How a nanobody meets a helical face of a Pseudomonas chemotaxis protein

The surface in question is a stretch of neighboring helices on a chemotaxis protein from Pseudomonas. It mixes small alanines and serines, a few leucines, and many polar or charged side chains: glutamine, glutamate, lysine. A binder that covers it needs nonpolar groups for the greasy patches and well-placed polar groups for the rest. The sequence used here may be only one domain of the full protein.

Target sequence: MKVSLSVAGLARSNESEKNSDIGESDLSATIRQLLKLIRELKAQLAEKMAELQALMAQQGLDAETRQMRAQALQTEVGSLSGALSSANAQLVKVIREEGLSAEQSASIASLM

The binder is a nanobody, a single antibody domain that reaches its target mainly through three loops, CDR1, CDR2 and CDR3. Residues are numbered sequentially along each chain.

Starting binder sequence: EVQLVESGGGLVQAGGSLRLSCVASGIIVSTHIMAWYRQPPGNERDWVATIFQSVTTYADSVKGRFTVSRDNAKNTLYLQMNSLEPEDTATYYCWDNRNRIWGQGTLVTVSS

In silico complex, binder last:
């Protein structure tokens, strides 16, 4: 018998604590909103990858059911990866457009 | 109870436009990360666009053609789809990231 903790539950409990540092930063509202979005997407991607790993380790599950559930999780991972990639690209674009100082750029790296 | 109800799908010619709606109840959409996804026939569900506060992000395949927006007074999310192509044929879903809830979907068929 295996007992697993939900990565989703852990990700939700940590959201506001992680984001207080972003909210207190001197970065623009757009960058702060993008950082919050990126953090959430990273957390959900990690969650879905952990669910896939747990599914592959689960005992007593028939192969057809495992394959069906794995395909659904793999689809979610692909979509989250795409969304994360797009959010990262937009962050890079906004950083460039706003002409940030070296200090602001270092702050972004530390908040990611 | 959280509910998302998509509407506005239908049959449209290539090059045409369509606006989808997602009416939400049980949440305040302006405070949530919200997204549109689509599932082409026989294919995986793909991320299309995300909106969070003032930030919007888009998949490369729809950038420049699709616009996600929100009407806070109506608690409604929109997807404006322009320059539609047959490859945009899919069932389109609204997604509330916080509650992990899909709507029922609305079918868009783009004919050549």
């Amino acid at each position: 018998m295996k007992v697993s903790l939900s990565v989703a539950g852990l990700a939700r409990s940590n959201e506001s604590e992680k984001n207080s540092d972003i909210g207190e930063s001197d970065l623009s509202a757009t960058i702060r909103q993008l950082l919050k979005l990126i953090r959430e997407l990273k957390a959900q991607l990690a969650e879905k990858m952990a669910e896939l790993q747990a599914l592959m380790a689960q005992q007593g599950l028939d192969a057809e059911t495992r394959q069906m559930r794995a395909q659904a999780l793999q689809t979610e991972v692909g979509s989250l990866s795409g969304a994360l990639s797009s959010a990262n690209a937009q962050l890079v674009k906004v950083i460039r457009e706003e002409g940030l100082s070296a200090e602001q750029s270092a702050s972004i790296a530390s908040l990611m | 109870e959280v509910q998302l109800v998509e509407s506005g799908g239908g049959l449209v010619q290539a090059g045409g436009s369509l606006r989808l709606s997602c009416v939400a109840s049980g949440i305040i959409v302006s405070t949530h990360i919200m997204a549109w996804y689509r599932q082409p026939p026989g294919n995986e569900r793909d991320w299309v666009a995300t909106i969070f506060q003032s930030v919007t992000t888009y998949a490369d395949s729809v950038k420049g053609r699709f616009t996600v927006s929100r009407d806070n007074a109506k608690n409604t999310l929109y997807l404006q789809m322009n320059s539609l192509e047959p490859e945009d044929t899919a069932t389109y879903y609204c997604w509330d990231n916080r509650n992990r809830i899909w709507g029922q979907g609305t079918l868009v068929t783009v004919s050549s």

All structures here are computed models, and each verdict on binding is read from those models; nothing was measured in a laboratory.

In the starting model, CDR2 lies along one helix of the target. Binder F52 rests on target Q33 and K36, Q53 and S54 hydrogen-bond to Q33, V55 covers Q33 and L34, T50 meets L37, and T57 meets A87. The backbone of Y58 hydrogen-bonds to S86. From CDR1, I33 sits against L37 and E40. In CDR3, N97 hydrogen-bonds to E40 and Q44, while R100 lies on Q44 and forms a salt bridge with E47. Framework residues join in: W47 covers S79, G82, A83 and S86, Y37 touches S79, and E44 touches T75. Each candidate below is compared with the reference, the best binder found up to that point, which at the outset is the starting binder.

The first candidate combines F52Y, T56R, R98I and R100Q. In the reference, F52 lies on target Q33 and K36, R100 pairs with E47, and T56 and R98 make only marginal contact with Q90 and E15. If the binder is edited this way, it is predicted to bind the target much less strongly. The model offers no trustworthy placement of the four new side chains. One plausible factor is R100Q, since neutral glutamine cannot form a salt bridge with E47. The reference is unchanged.

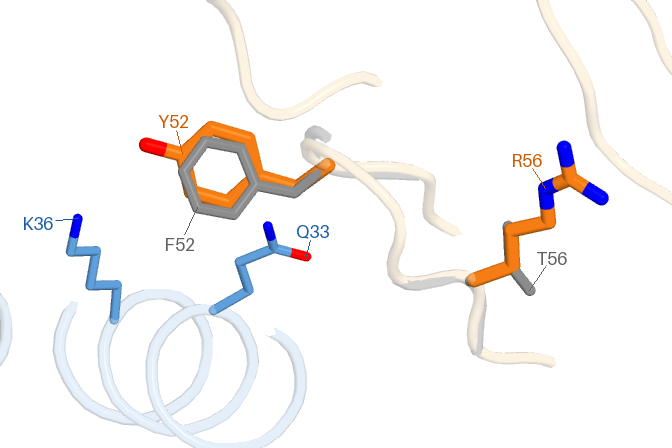
F52Y and T56R laid onto the earlier pose, with the old side chains gray, the new ones orange and target residues Q33 and K36 blue. These views use one predicted model apiece and draw its polar contacts as dashes; the description keeps to bonds found in a majority of the models.

Consider I33Y, T50S, S54T and R98L. Binder I33 and T50 both meet target L37, with I33 also touching E40; S54 hydrogen-bonds to Q33 through its backbone and its side chain; R98 only grazes E15. Relative to the reference, the predicted affinity is greatly lowered. No reliable arrangement of the new residues emerges. Tyrosine is larger and more polar than isoleucine, so it may suit the space beside L37 poorly, though four simultaneous changes leave the cause open. The starting binder remains the reference.

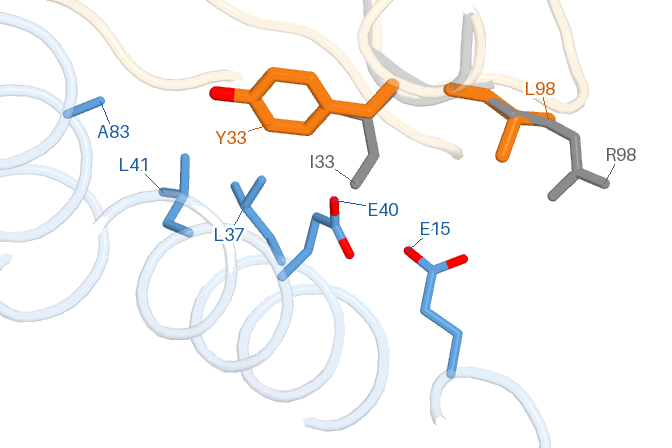
I33Y and R98L laid onto the earlier pose, near target residues E15, L37, E40, L41 and A83.

Here the substitutions are M34I, Q53L, S54G and T57I. M34 has no steady contact with the target, Q53 and S54 both hydrogen-bond to target Q33, and T57 rests on A87. Together they are predicted to lower binding by a large margin. The model does not settle on a dependable interface. Glycine has no side chain with which to replace the serine's hydrogen bond to Q33, which probably contributes. None of the four is carried forward.

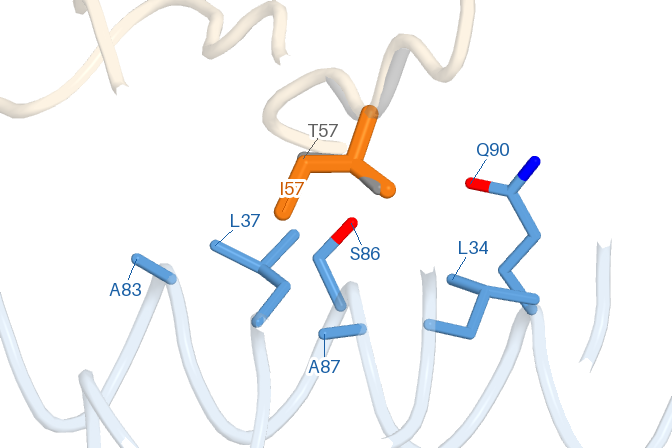
T57I laid onto the earlier pose, near target residues L34, L37, A83, S86, A87 and Q90.

The next candidate carries I33L, V55K, Y58I and R100K. I33 touches target L37 and E40, V55 covers Q33 and L34, Y58 uses its backbone to hydrogen-bond to S86, and R100 pairs with E47. For this binder, the association with the target is predicted to be strongly disfavored relative to the reference. Its contacts cannot be read with confidence. V55K puts a charged side chain where a nonpolar one met L34, a likely cost. The reference stays as it was.

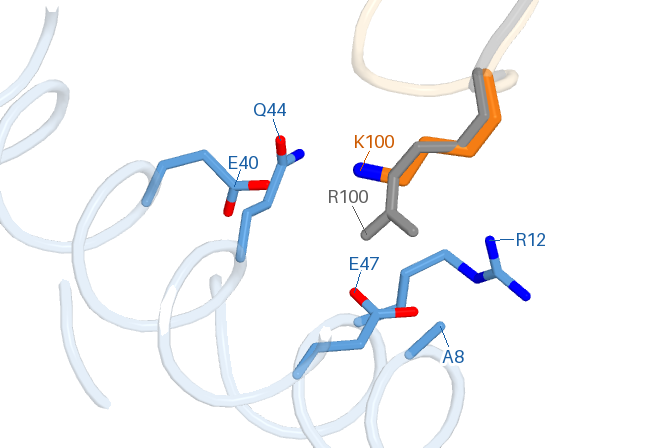
R100K laid onto the earlier pose, near target residues A8, R12, E40, Q44 and E47.

Scored next: I33L, F52L, Q53M and S54E. These positions form a run of contacts in the reference, from I33 on target L37 and E40, through F52 on Q33 and K36, to Q53 and S54 on Q33. Predicted verdict: a large loss. The new side chains have no well-defined positions in the model. Leucine at 52 is still nonpolar but lacks the broad aromatic ring of phenylalanine, which may weaken the cover over Q33 and K36. The set is dropped.

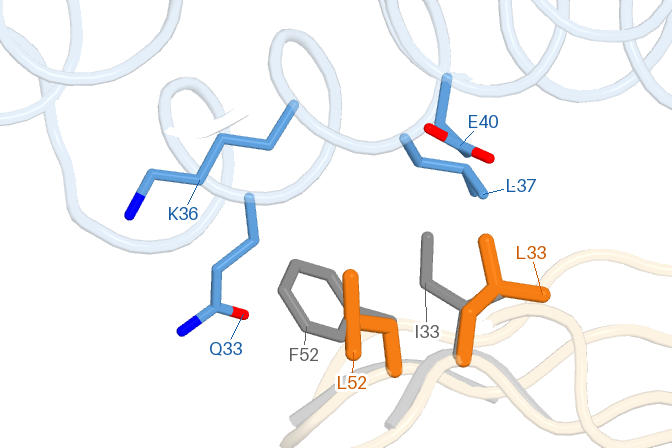
F52L and I33L laid onto the earlier pose, near target residues Q33, K36, L37 and E40.

Now take F52L, V55K, T57S and Y58N, all in CDR2. The reference residues rest on target Q33 and K36 (F52), Q33 and L34 (V55) and A87 (T57), while the backbone of Y58 hydrogen-bonds to S86. If the binder is edited this way, it is predicted to bind far more weakly. The computed complex gives no firm account of the new contacts. The charge of K55 is again a poor match for L34, but its effect cannot be separated from the other three. The starting binder is kept.

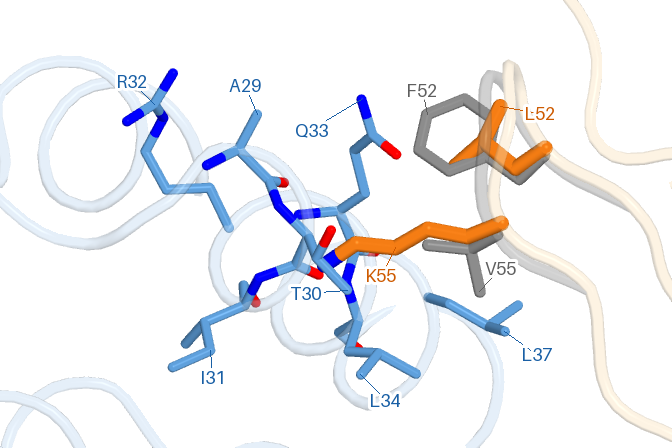
F52L and V55K laid onto the earlier pose, near target residues A29, T30, I31, R32, Q33, L34 and L37.

Consider F52Y, V55I, N97T and R100K. F52 and V55 cover target Q33 with K36 and L34 respectively, N97 hydrogen-bonds to E40 and Q44, and R100 both lies on Q44 and pairs with E47. Relative to the reference, the predicted affinity is lowered, though not drastically. This time the interface can be read. Y52 and I55 keep their predecessors' contacts, and K100 keeps the salt bridge but no longer rests on Q44. T97 touches Q44 without either hydrogen bond, and that lost bonding is a likely part of the cost. The reference does not change.

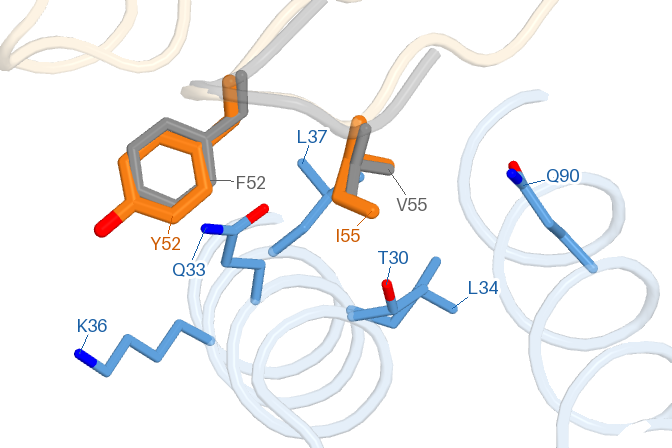
V55I and F52Y near target residues T30, Q33, L34, K36, L37 and Q90.

Here a single substitution, T57I, is tested. The threonine rests on target A87 and makes no hydrogen bond there. The change alone is predicted to lower binding sharply. The model gives no dependable position for I57, and the contacts do not explain the result: a larger nonpolar side chain beside an alanine is not an obvious mismatch. The threonine stays in the reference.

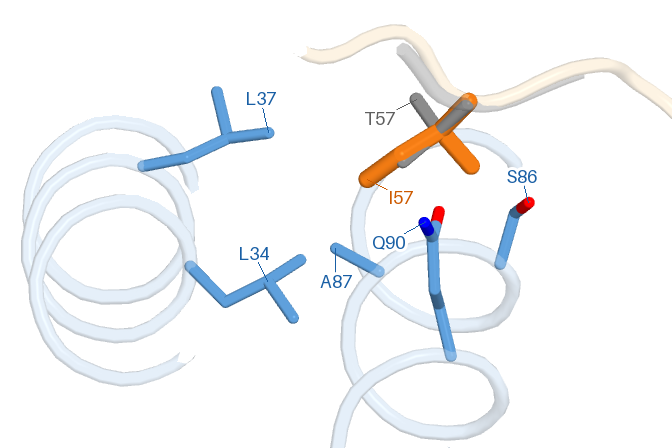
T57I laid onto the earlier pose, near target residues L34, L37, S86, A87 and Q90.

The following candidate carries F52Y, S54D, T56E and Y58I. In the reference, F52 covers target Q33 and K36, S54 hydrogen-bonds to Q33, T56 is at the margin near Q90, and the backbone of Y58 hydrogen-bonds to S86. For this binder, the association is predicted to be heavily disfavored relative to the reference. No contact of the new residues can be relied on. Aspartate at 54 brings a negative charge to a site where a small neutral serine met the uncharged Q33, which may be unfavorable. All four substitutions are set aside.

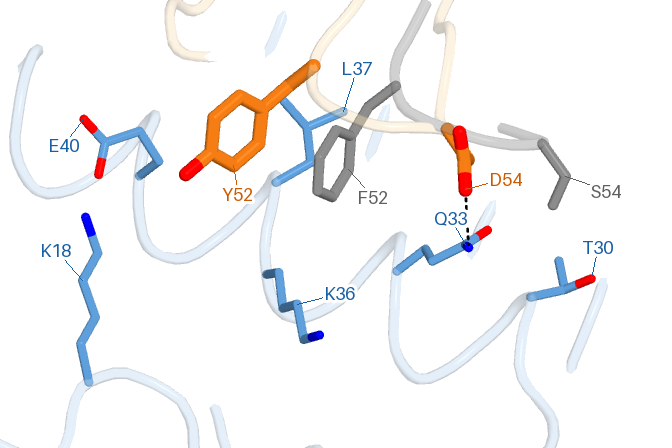
F52Y and S54D near target residues K18, T30, Q33, K36, L37 and E40.

Scored next: I33T, F52I, T57N and N97R. I33 sits on target L37 and E40, F52 on Q33 and K36, and T57 on A87, while N97 hydrogen-bonds to E40 and Q44. Predicted verdict: a large loss. The interface is again unresolved. Threonine is smaller and more polar than isoleucine, so it probably offers L37 a poorer nonpolar partner. The reference stands.

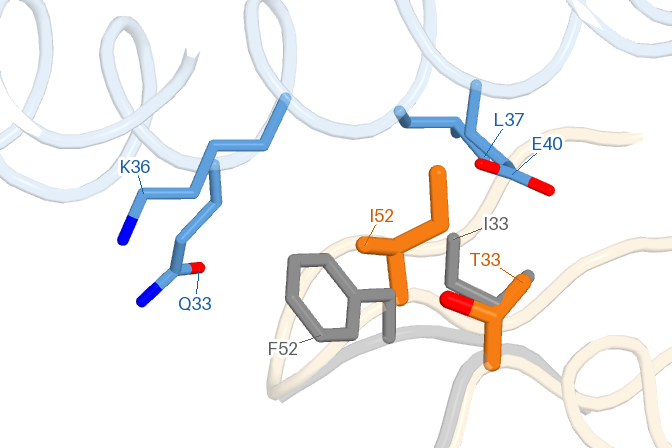
F52I and I33T laid onto the earlier pose, near target residues Q33, K36, L37 and E40.

Next come T50A, S54G, V55F and Y58H. T50 meets target L37, S54 hydrogen-bonds to Q33, V55 covers Q33 and L34, and Y58 reaches S86 through its backbone. If the binder is edited this way, it is predicted to bind much less strongly. The computed pose is too uncertain to show what replaces those contacts. Phenylalanine is much bulkier than valine and may crowd position 55, though S54G also removes a hydrogen-bonding side chain. Nothing is carried forward.

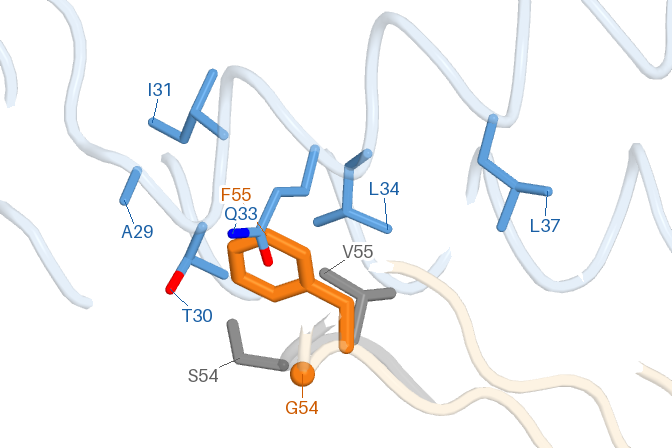
V55F and S54G laid onto the earlier pose, near target residues A29, T30, I31, Q33, L34 and L37.

Consider I33L, F52H, Y58Q and R98Y. I33 touches target L37 and E40, F52 covers Q33 and K36, the backbone of Y58 hydrogen-bonds to S86, and R98 barely reaches E15. Relative to the reference, the predicted affinity is greatly reduced. The model cannot place the replacements reliably. Histidine keeps an aromatic ring at 52 but is smaller and more polar than phenylalanine, a possible reason for weaker cover. The starting binder is still the reference.

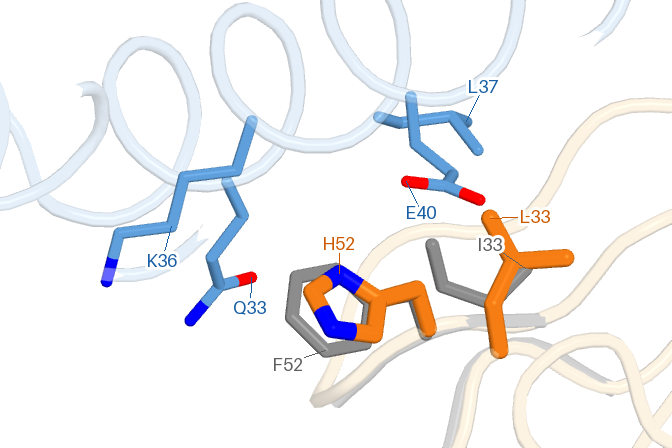
I33L and F52H laid onto the earlier pose, near target residues Q33, K36, L37 and E40.

Here the set is I33V, S54G, V55N and R98Q. The residues replaced are I33 on target L37 and E40, S54 with its hydrogen bonds to Q33, V55 on Q33 and L34, and R98 at the edge near E15. The combination is predicted to lower binding by a wide margin. Its interface remains undefined. Asparagine is polar where valine offered a nonpolar surface to L34, a probable but unproven part of the loss. The reference is retained.

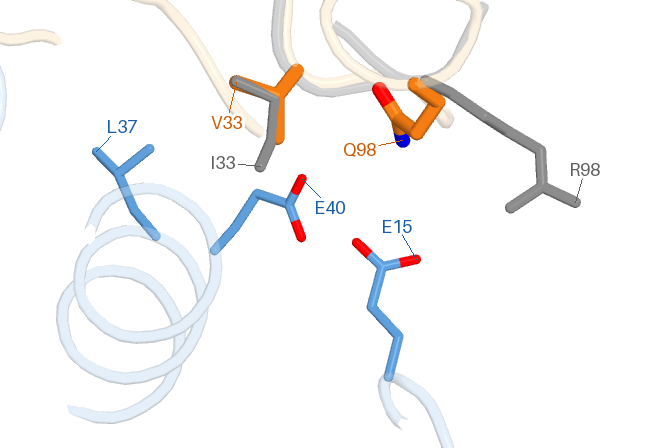
I33V and R98Q laid onto the earlier pose, near target residues E15, L37 and E40.

The next candidate has one substitution, V55I. The valine covers target Q33 and L34. For this binder, the association with the target is predicted to be favored over the reference. I55 keeps both contacts, and framework residue E44 gains a contact with target A72. Isoleucine is slightly larger than valine and equally nonpolar, so it may simply cover L34 better. V55I is carried forward, and the binder containing it becomes the new reference.

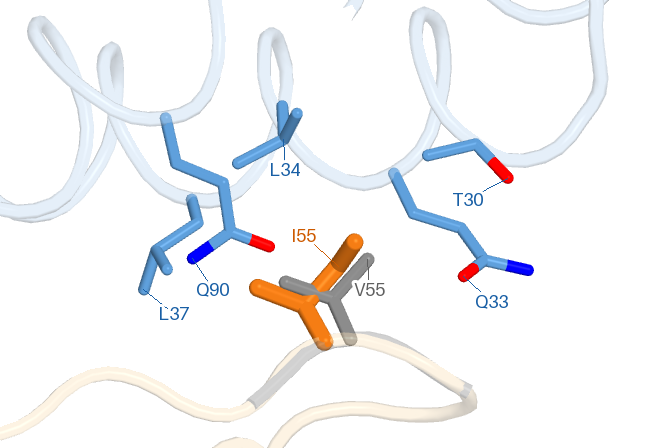
V55I near target residues T30, Q33, L34, L37 and Q90.

Scored on this new reference: S54A, I55A, N97M and R100E. S54 hydrogen-bonds to target Q33, I55 covers Q33 and L34, N97 hydrogen-bonds to E40 and Q44, and R100 pairs with E47. Predicted verdict: a large loss. The modelled contacts are no longer dependable. R100E would set a negative charge near the negative E47, so repulsion probably replaces attraction there. The reference with I55 is kept.

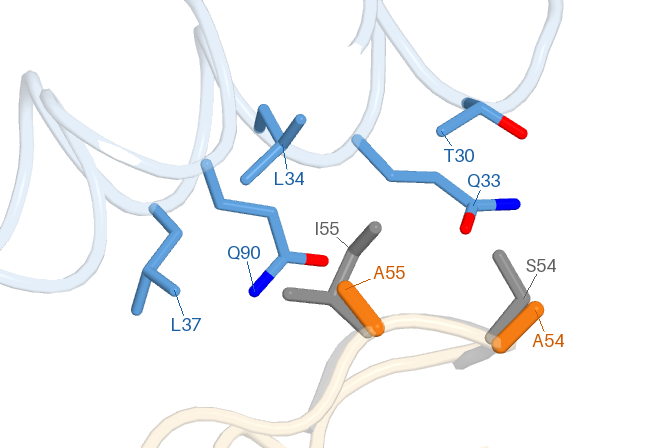
I55A and S54A laid onto the earlier pose, near target residues T30, Q33, L34, L37 and Q90.

Now take I33W, F52T, Y58Q and N97Q. I33 rests on target L37 and E40, F52 on Q33 and K36, and N97 hydrogen-bonds to E40 and Q44; Y58 now only brushes S86. If the binder is edited this way, it is predicted to bind far less strongly. No convincing arrangement of the new side chains appears. Threonine is small and has no aromatic ring, so it likely covers Q33 and K36 poorly. The reference is unchanged.

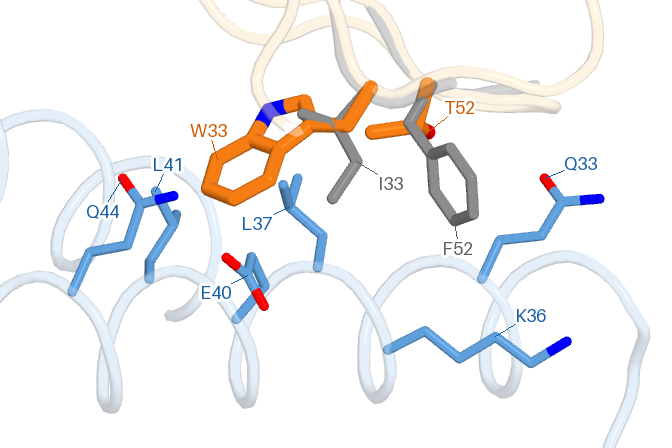
I33W and F52T laid onto the earlier pose, near target residues Q33, K36, L37, E40, L41 and Q44.

Consider V29I, H32R, Q53D and T57I. V29 and H32 make no steady contact with the target, Q53 touches and hydrogen-bonds to target Q33, and T57 rests on S86 in the current reference. Relative to that reference, the predicted affinity is raised. D53 still touches Q33 but loses the hydrogen bond, I29 and R32 remain without steady contacts, and I57 now reaches A83, S86 and A87. The wider nonpolar contact of I57 may help, yet T57I alone failed on the starting binder, so its benefit may depend on I55 or on its companions. All four substitutions are carried forward.

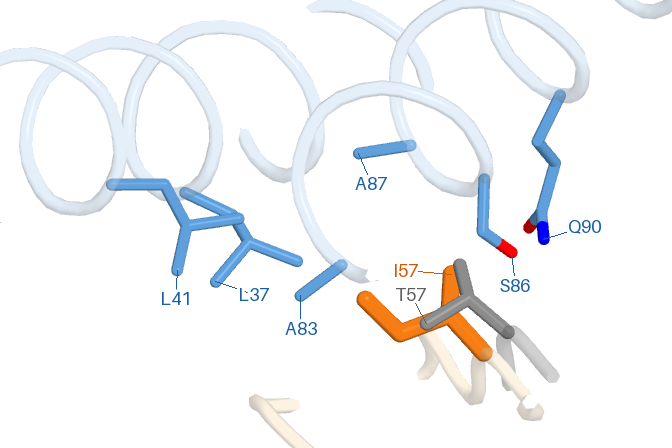
T57I near target residues L37, L41, A83, S86, A87 and Q90.

This binder is the overall best. It combines V55I with V29I, H32R, Q53D and T57I, and its predicted binding is far stronger than that of the starting binder.

Final binder sequence: EVQLVESGGGLVQAGGSLRLSCVASGIIISTRIMAWYRQPPGNERDWVATIFDSITIYADSVKGRFTVSRDNAKNTLYLQMNSLEPEDTATYYCWDNRNRIWGQGTLVTVSS

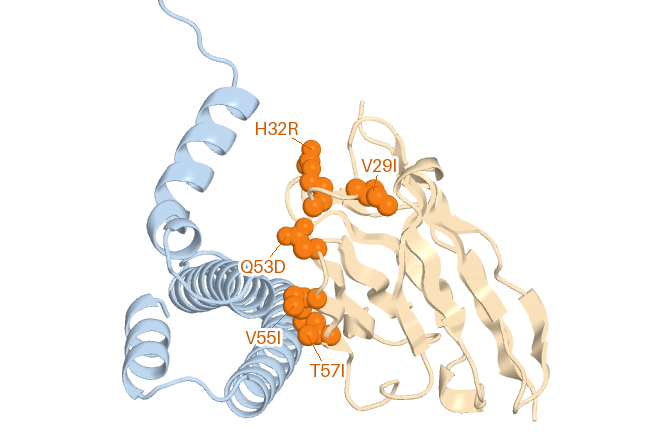
The whole final complex, with the target pale blue, the binder pale orange and the side chains that differ from the start shown as orange spheres.

What does this target want from a binder? The predictions favor a CDR2 that stays closely matched to the helix around Q33. Position 55 gives the clearest lesson: a medium-sized nonpolar side chain suits Q33 and L34, with isoleucine predicted to beat valine when changed alone. Lysine, asparagine, phenylalanine and alanine there all appear in failing sets. Position 52 favors a large aromatic; tyrosine can keep the contacts with Q33 and K36, but no set containing it improves. Serine at 54 is worth keeping for its hydrogen bonds to Q33, since every set that replaces it does much worse. Position 53 tolerates aspartate in the final combination.

Around this core, isoleucine at 33 faces L37 and E40, and no set that changes it succeeds. W47 covers the small residues S79, G82 and A83. Asparagine at 97 supplies hydrogen bonds to E40 and Q44, and a positive side chain at 100 suits E47, with arginine the safer choice because lysine appears only in losing sets. Isoleucine at 57 can span A83, S86 and A87, but only in the right context. The things to avoid are charge against L34, a negative charge facing E47, and the loss of polar partners for Q33, E40 and Q44. Most of these warnings come from substitutions made together, so they are best treated as guides to be tested one position at a time.